Engineer: The target is an acyl carrier protein from Verrucomicrobiota.

Target sequence: MPDSRLPRLQRIFRDVLDEPSLQLAEDFSTAAHPEWDSVVMVQIVLAVEQEFGCELEMAQVAEIKSVADILRCLP

Starting binder: MSVEEFIEILKKHGLANNEFSEEKYSFVVSFFLDLAKKYGVAVKEGSPVRISEEDLKEVLERLKEDKPKLFERVLSFIVRAINQ

Computed backbone of the complex, before any changes:
């Protein structure tokens, strides 16, 4: 079954990156996407916390390299 | 909160100088450097990274003027993170 959280993350990424046609996948990574810099990362994390009602620790955020990593931080 | 109040919090934790080496705080430093680059504030690239209090204030004031909602959220996030 596809992860139901992926469409919610896709909306967040589309908004933060201003790319309304972005197709998000779990392997979407900072290494392959230099537009996902530290400023974008903070915006994504803040939106994720609001969307999913959670608080991520800075140690968790420092280790995010891909969408799969974000999914592992979610409740 | 004001930019000056936030800078005082950073100074209490050593973030307004190069006393930090912990991995989690390197993310916060990277954030300020990327922000300085976006606003054309001159900072020395590379490691160890140093940003003067004056340059940090300029970067933060520009963020506050440019994107005030993001400014408030980011400062709150960073304060939370450094108090963890």
């Amino acid at each position: 079954m596809p992860d139901s959280r992926l469409p919610r993350l896709q909306r967040i990424f589309r908004d933060v990156l201003d790319e309304p046609s972005l197709q998000l996948a779990e392997d979407f990574s900072t290494a392959a996407h230099p537009e996902w810099d530290s400023v974008v990362m903070v915006q994504i994390v803040l939106a994720v916390e609001q969307e999913f009602g959670c608080e991520l620790e800075m140690a968790q955020v420092a280790e995010i390299k891909s969408v799969a990593d974000i999914l592992r931080c979610l409740p | 909160m004001s930019v000056e109040e936030f800078i005082e919090i950073l100074k209490k934790h050593g973030l307004a100088n190069n006393e930090f080496s912990e991995e989690k705080y390197s993310f916060v430093v990277s954030f300020f450097l990327d922000l300085a680059k976006k606003y054309g504030v001159a900072v020395k690239e590379g490691s160890p990274v140093r940003i003067s209090e004056e340059d940090l204030k300029e970067v933060l004031e520009r963020l506050k003027e440019d994107k005030p909602k993001l400014f408030e959220r980011v400062l709150s996030f960073i304060v939370r993170a450094i108090n963890q």

Analyst: Every structure and binding outcome here is predicted, not measured.

Engineer: If the first step changes the binder by V28A, D34F and R80L, is it predicted to lose grip?

Analyst: Yes, its predicted grip loosens sharply, with no reliable pose. In the parent, V28 rests on target M58, D34 hydrogen-bonds to target S38, and R80 forms salt bridges with target E49 and E55. The new side chains cannot make those polar bonds, though no single change can be blamed.

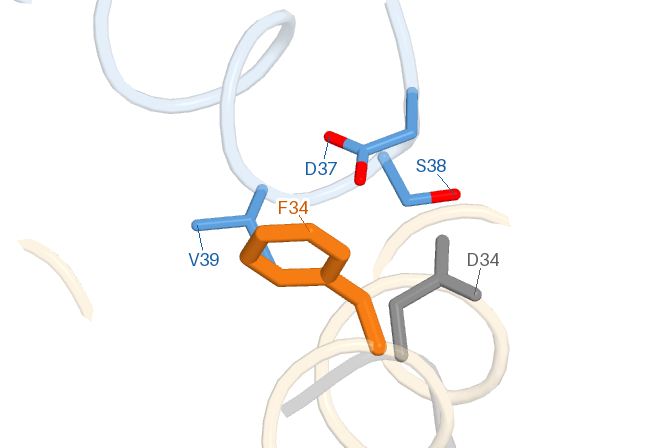
D34F overlaid on the parent's pose near target D37, S38 and V39, with the old side chain gray, the new orange and target residues blue. Only one of the repeated predictions is pictured each time, with dashes for its possible hydrogen bonds; the text goes by what most predictions agree on, which may be fewer bonds.

Engineer: Up, down or flat: where do F27H, F31Y and L35A send predicted binding?

Analyst: Down, and the pose is uncertain. The parent's second helix lays F27 against target M41, V42, M58 and V61, F31 against V39 and V42, and L35 against V39. More polar rings and a shorter side chain probably suit this greasy surface less well.

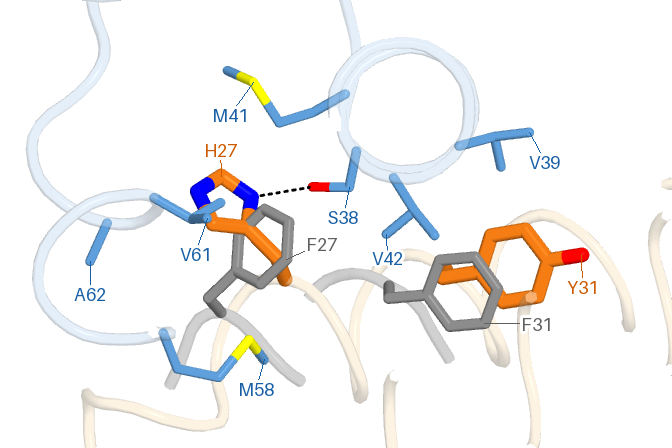
F27H and F31Y near target V39, M41, V42 and V61.

Engineer: How would F31Y, R73Y and A81L change the interaction?

Analyst: They are expected to weaken it. Y31 still covers target V39 and V42, and L81 reaches target E57 as well as M58. But Y73 only grazes target L46, losing the arginine's hydrogen bonds, and binder F27 slips off target S38 and M58.

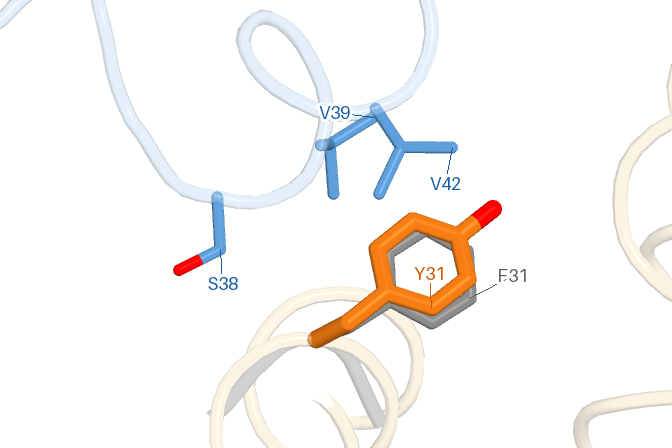
F31Y beside target S38, V39 and V42.

Engineer: How is binding affected by L35F, F77A and Q84E?

Analyst: Negatively, in the prediction, and no dependable pose emerges. The parent's F77, on the fourth helix, covers target V45, L46 and M58, which alanine is probably too small to do. Q84E also puts an acid where glutamine lay against target E57.

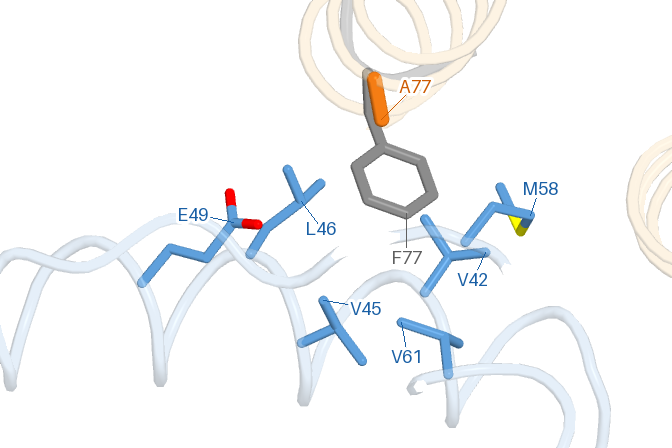
F77A overlaid on the parent's pose near target V45, L46 and M58.

Engineer: Does the F31S, Q84E variant lose or gain affinity relative to the parent?

Analyst: It loses predicted affinity. S31 gives up the ring's packing on target V39 and V42. E84 gains a hydrogen bond to the target's M58 backbone but sits near its like-charged E57. Either change could be costly.

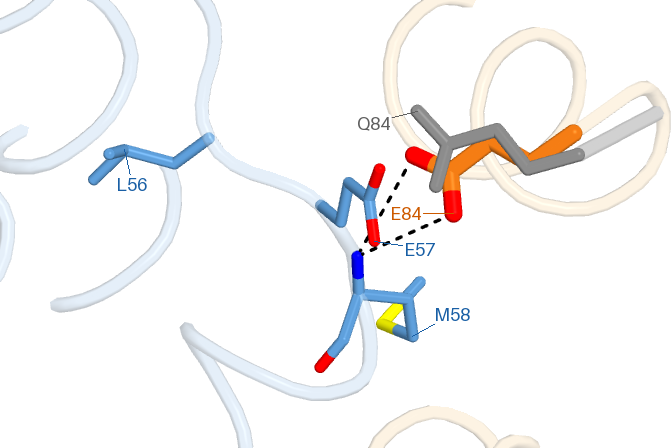
Q84E beside target L56, E57 and M58.

Engineer: Are E22S, L75V and A81G harmful or helpful to the complex?

Analyst: Helpful, as modelled, so this becomes the parent. Binder positions 22 and 75 make no steady target contact, and G81 only brushes target M58, where alanine packed. Binder R80 also loses its salt bridge to target E55. The contacts don't explain the gain.

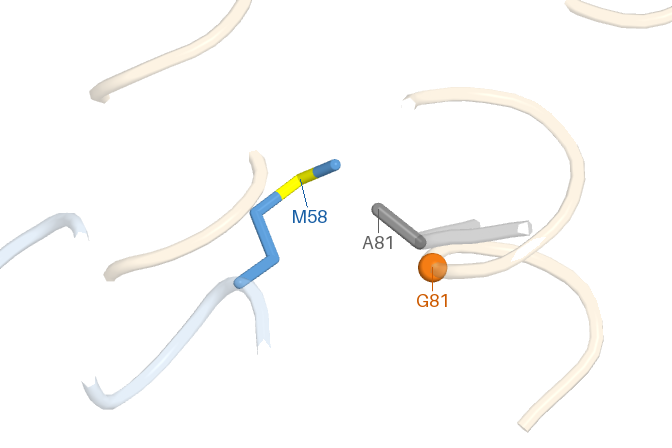
A81G beside target M58.

Engineer: Would a variant with K24Y, F27Y and K38A lose grip?

Analyst: Yes, its computed grip loosens. Y24 keeps the lysine's contact with target M58, and position 38 has no steady contact before or after. Y27 leaves target M41 and V42 for M58 and A62, perhaps because its hydroxyl is awkward to bury.

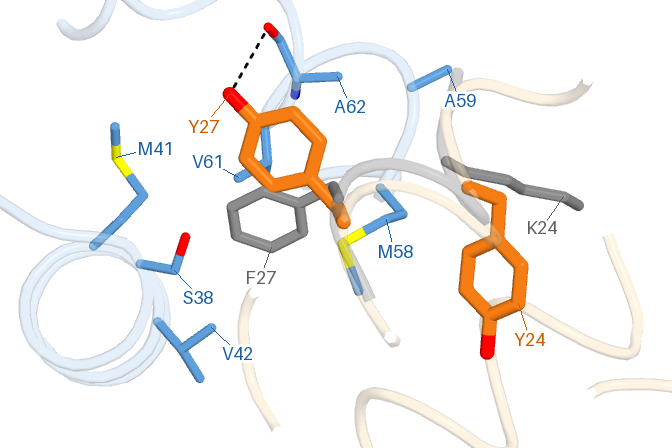
F27Y and K24Y near target M41, V42, M58 and A62.

Engineer: Up, down or flat for S30N with I78Y?

Analyst: Down, by prediction. The backbone of binder S30 hydrogen-bonds to target S38, whereas N30 hardly meets it. Y78 lies on target M58 just as isoleucine does, so its bulk brings no new partner.

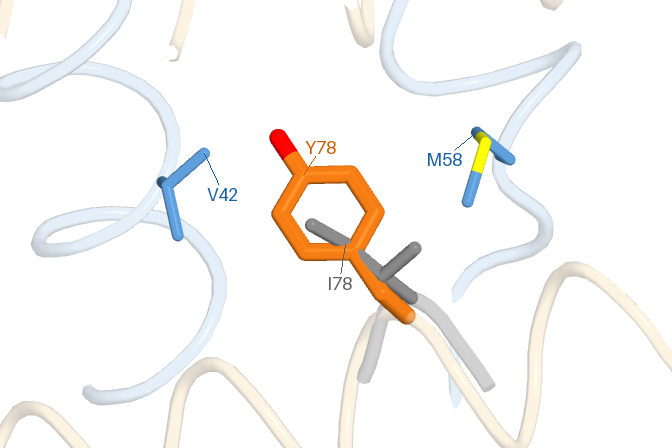
I78Y near target V42 and M58.

Engineer: What would S30H and V74L do to the interaction?

Analyst: They would weaken it, the prediction says. H30 also loses the bond to target S38, suggesting that larger side chains here disturb the backbone's approach. L74, like valine, only skims target V42 and L46.

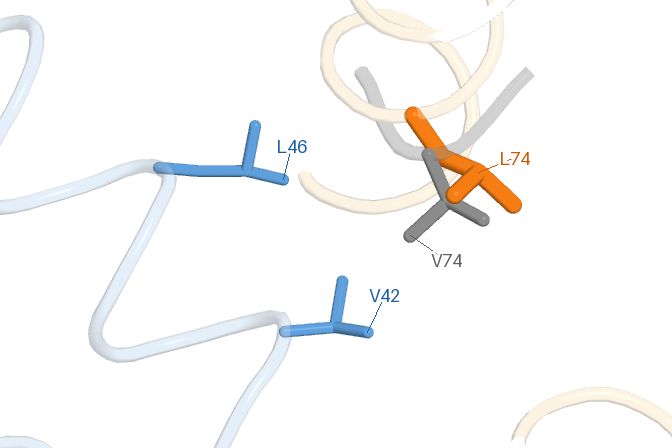
V74L near target V42 and L46.

Engineer: How does binding respond to F27D and R80K?

Analyst: Very negatively, as computed. D27 abandons target M41, V42 and V61, as one might expect of a charge facing a hydrophobic patch. K80 pairs with target E55 but loses the arginine's salt bridge to E49 and hydrogen bond to the L56 backbone.

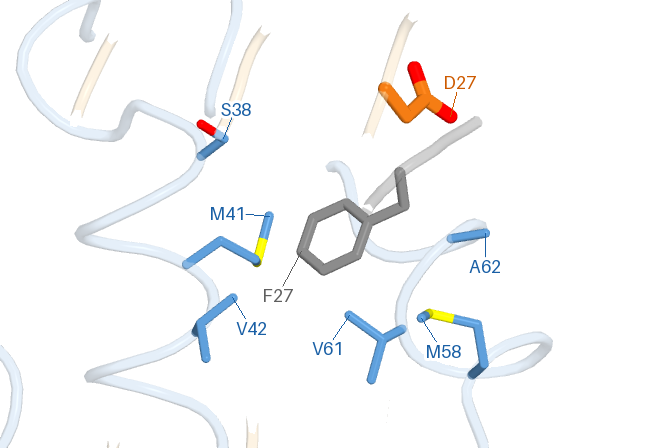
F27D near target M41, V42 and V61.

Engineer: With E23P and K38R, is affinity lost or gained?

Analyst: Predicted affinity is gained, and both changes carry forward. P23 removes an acid that sat near target E63. R38 forms a salt bridge with target D37 and leans on V39, where the parent's lysine has no steady contact. Both plausibly suit an acidic target.

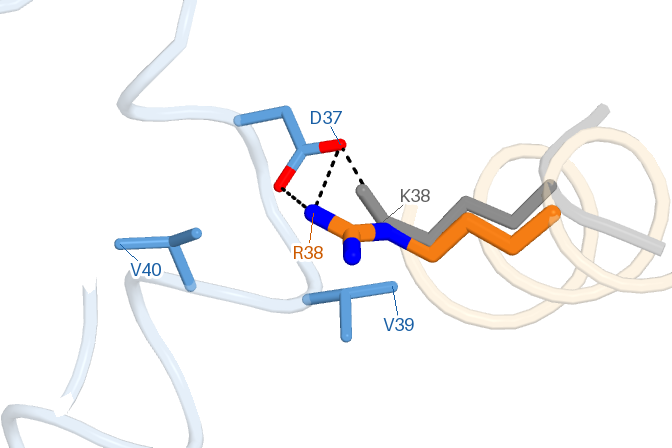
K38R beside target D37, V39 and V40.

Engineer: Is F31A with V74L harmful or helpful?

Analyst: Harmful, in the model. A31 loses the ring's packing on target S38, V39 and V42, along with a backbone hydrogen bond to S38. L74 now reaches target V42, but apparently cannot compensate.

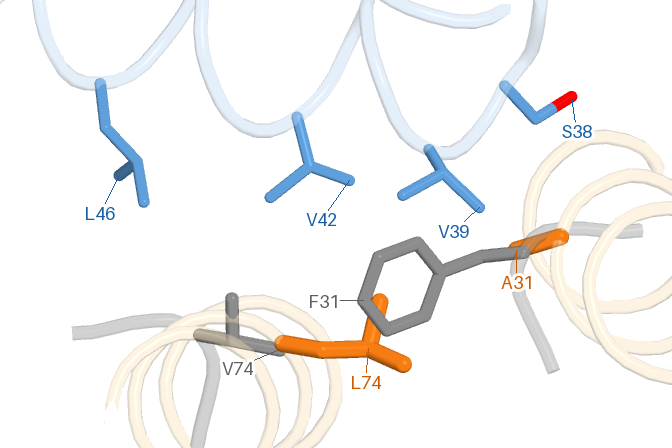
F31A and V74L near target S38, V39, V42 and L46.

Engineer: If the binder takes V29L, V41I and R73K, does it lose grip?

Analyst: No, its predicted grip tightens, making this the new parent. Binder positions 29 and 41 have no steady target contact. K73 still lies on target L46 without the arginine's hydrogen bond to that backbone, so the bond seems dispensable. The contacts leave the improvement unexplained.

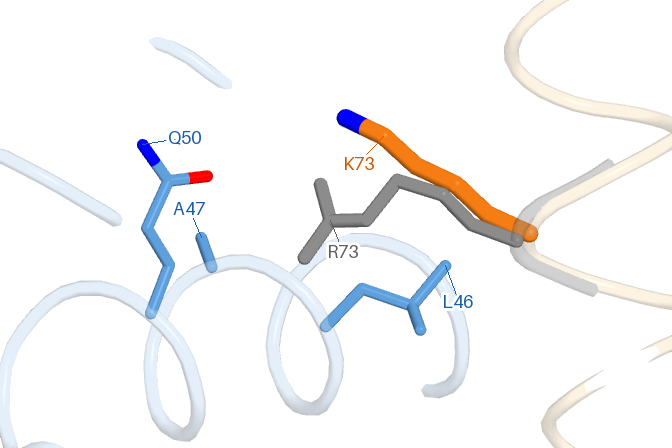
R73K near target L46, A47 and Q50.

Engineer: Do L70V and F77Y move binding up, down or not at all?

Analyst: Down, as predicted. V70 shifts from target Q43 to V42. Y77 hydrogen-bonds to the target's L56 backbone but leaves V42, V45 and L46, and binder R80 loses its bridge to target E49. The new bond may be a poor trade for that packing.

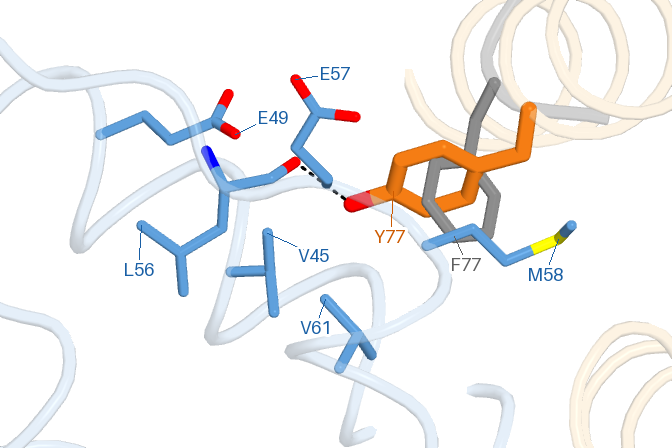
F77Y near target V45, L56, M58 and V61, with the parent overlaid on the new pose.

Engineer: How would K73A and F77L alter the interaction?

Analyst: They are predicted to weaken it greatly. A73 still touches target L46, but L77 keeps only M58 from the ring's patch of target V42, V45, L46, M58 and V61. Hydrophobicity alone seems insufficient without the ring's breadth.

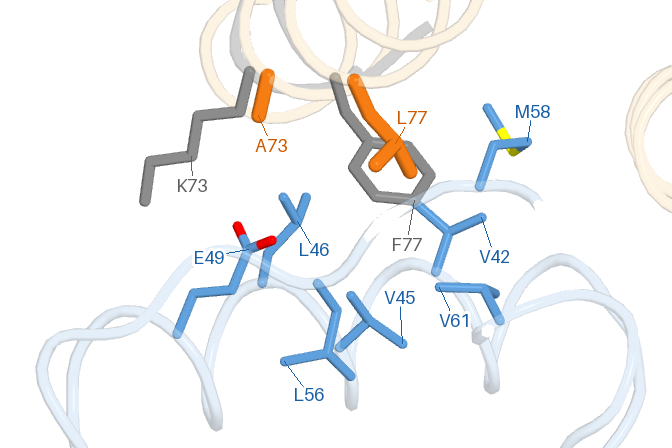
F77L and K73A near target V42, V45, L46 and M58.

Engineer: What is the effect on binding of F27L, V28D and F31N?

Analyst: Strongly negative in the prediction, with no trustworthy pose. Both of the binder's rings around target V42 are gone, and an acid replaces the valine against target M58. Together these probably dismantle the second helix's nonpolar face.

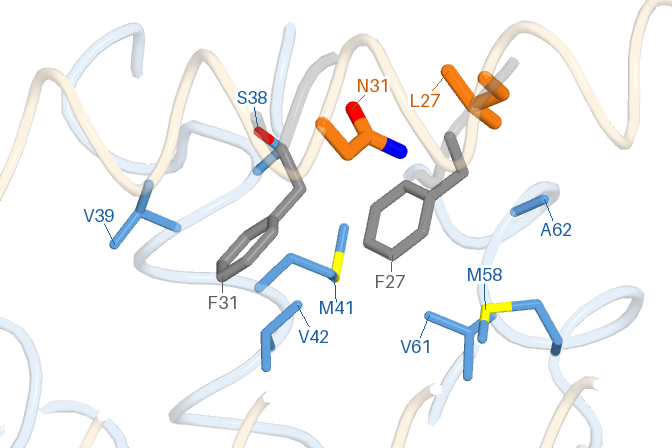
F27L and F31N overlaid on the parent's pose near target V39, M41, V42 and V61.

Engineer: Does F27S with F77Y lose or gain affinity against the parent?

Analyst: It loses a great deal of predicted affinity. S27 makes no steady contact where phenylalanine spanned target S38, M41, V42, V61 and A62. Y77 holds target V45, L46 and M58 this time, but again lets go of V42. The backbone bonds from binder S30 and F31 to target S38 also vanish.

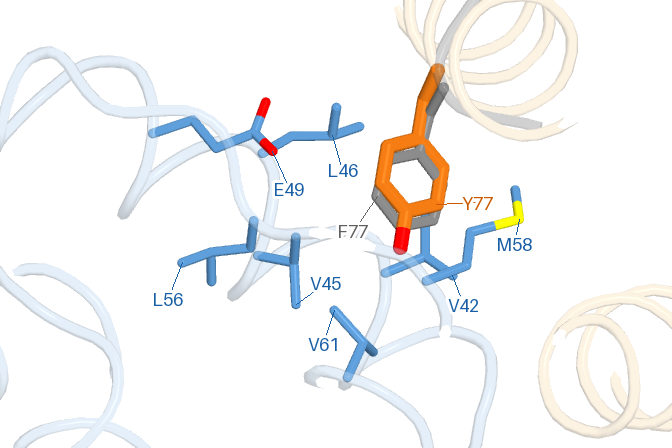
F77Y near target V42, V45, L46 and M58.

Engineer: Are V28I and S30T harmful or helpful?

Analyst: Helpful, by prediction, and both are kept. I28 stays on target M58, and T30 preserves the backbone bond to target S38 that asparagine and histidine lost. The partners are unchanged, so a snugger fit is only a guess.

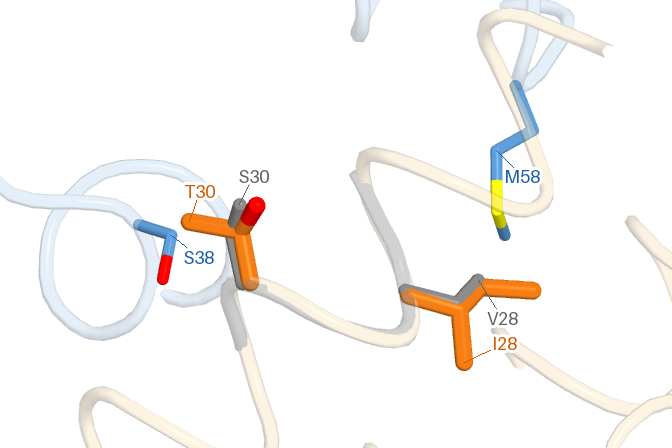
V28I and S30T beside target S38 and M58.

Engineer: Which design is best overall?

Analyst: That one, which is predicted to bind far better than the start and has a confidently modelled interface. It carries E22S, E23P, V28I, V29L, S30T, K38R, V41I, R73K, L75V and A81G.

Final binder: MSVEEFIEILKKHGLANNEFSSPKYSFILTFFLDLAKRYGIAVKEGSPVRISEEDLKEVLERLKEDKPKLFEKVVSFIVRGINQ

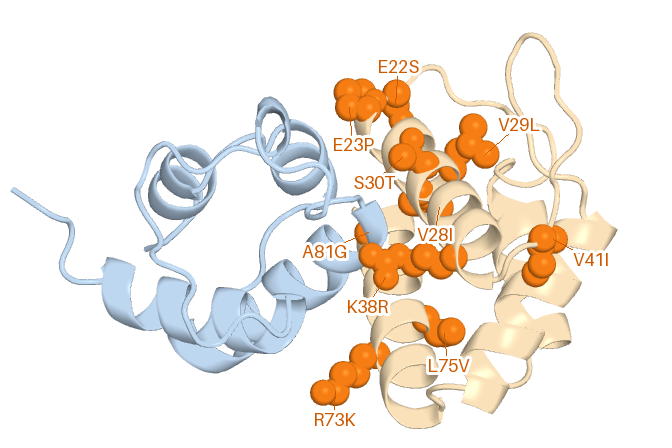
The whole final complex, with the target pale blue, the binder pale orange and side chains that differ from the start as orange spheres.

Engineer: What does this target want from a binder?

Analyst: The predictions favor phenylalanines at binder positions 27, 31 and 77, covering the target's hydrophobic surface from V39 to L46 and around M58 and V61. Isoleucine at 28 and leucine at 35 extend that cover. Around it, they favor arginines at 38 and 80 facing target D37 and E49, lysine at 73 along target L46, and D34 with a small residue at 30 bonding to target S38.

They disfavor shrinking the three rings or making them polar, even with tyrosine, as well as larger residues at 30 and probably acids beside target E57 or E63. Every step combines changes, so each preference remains an inference.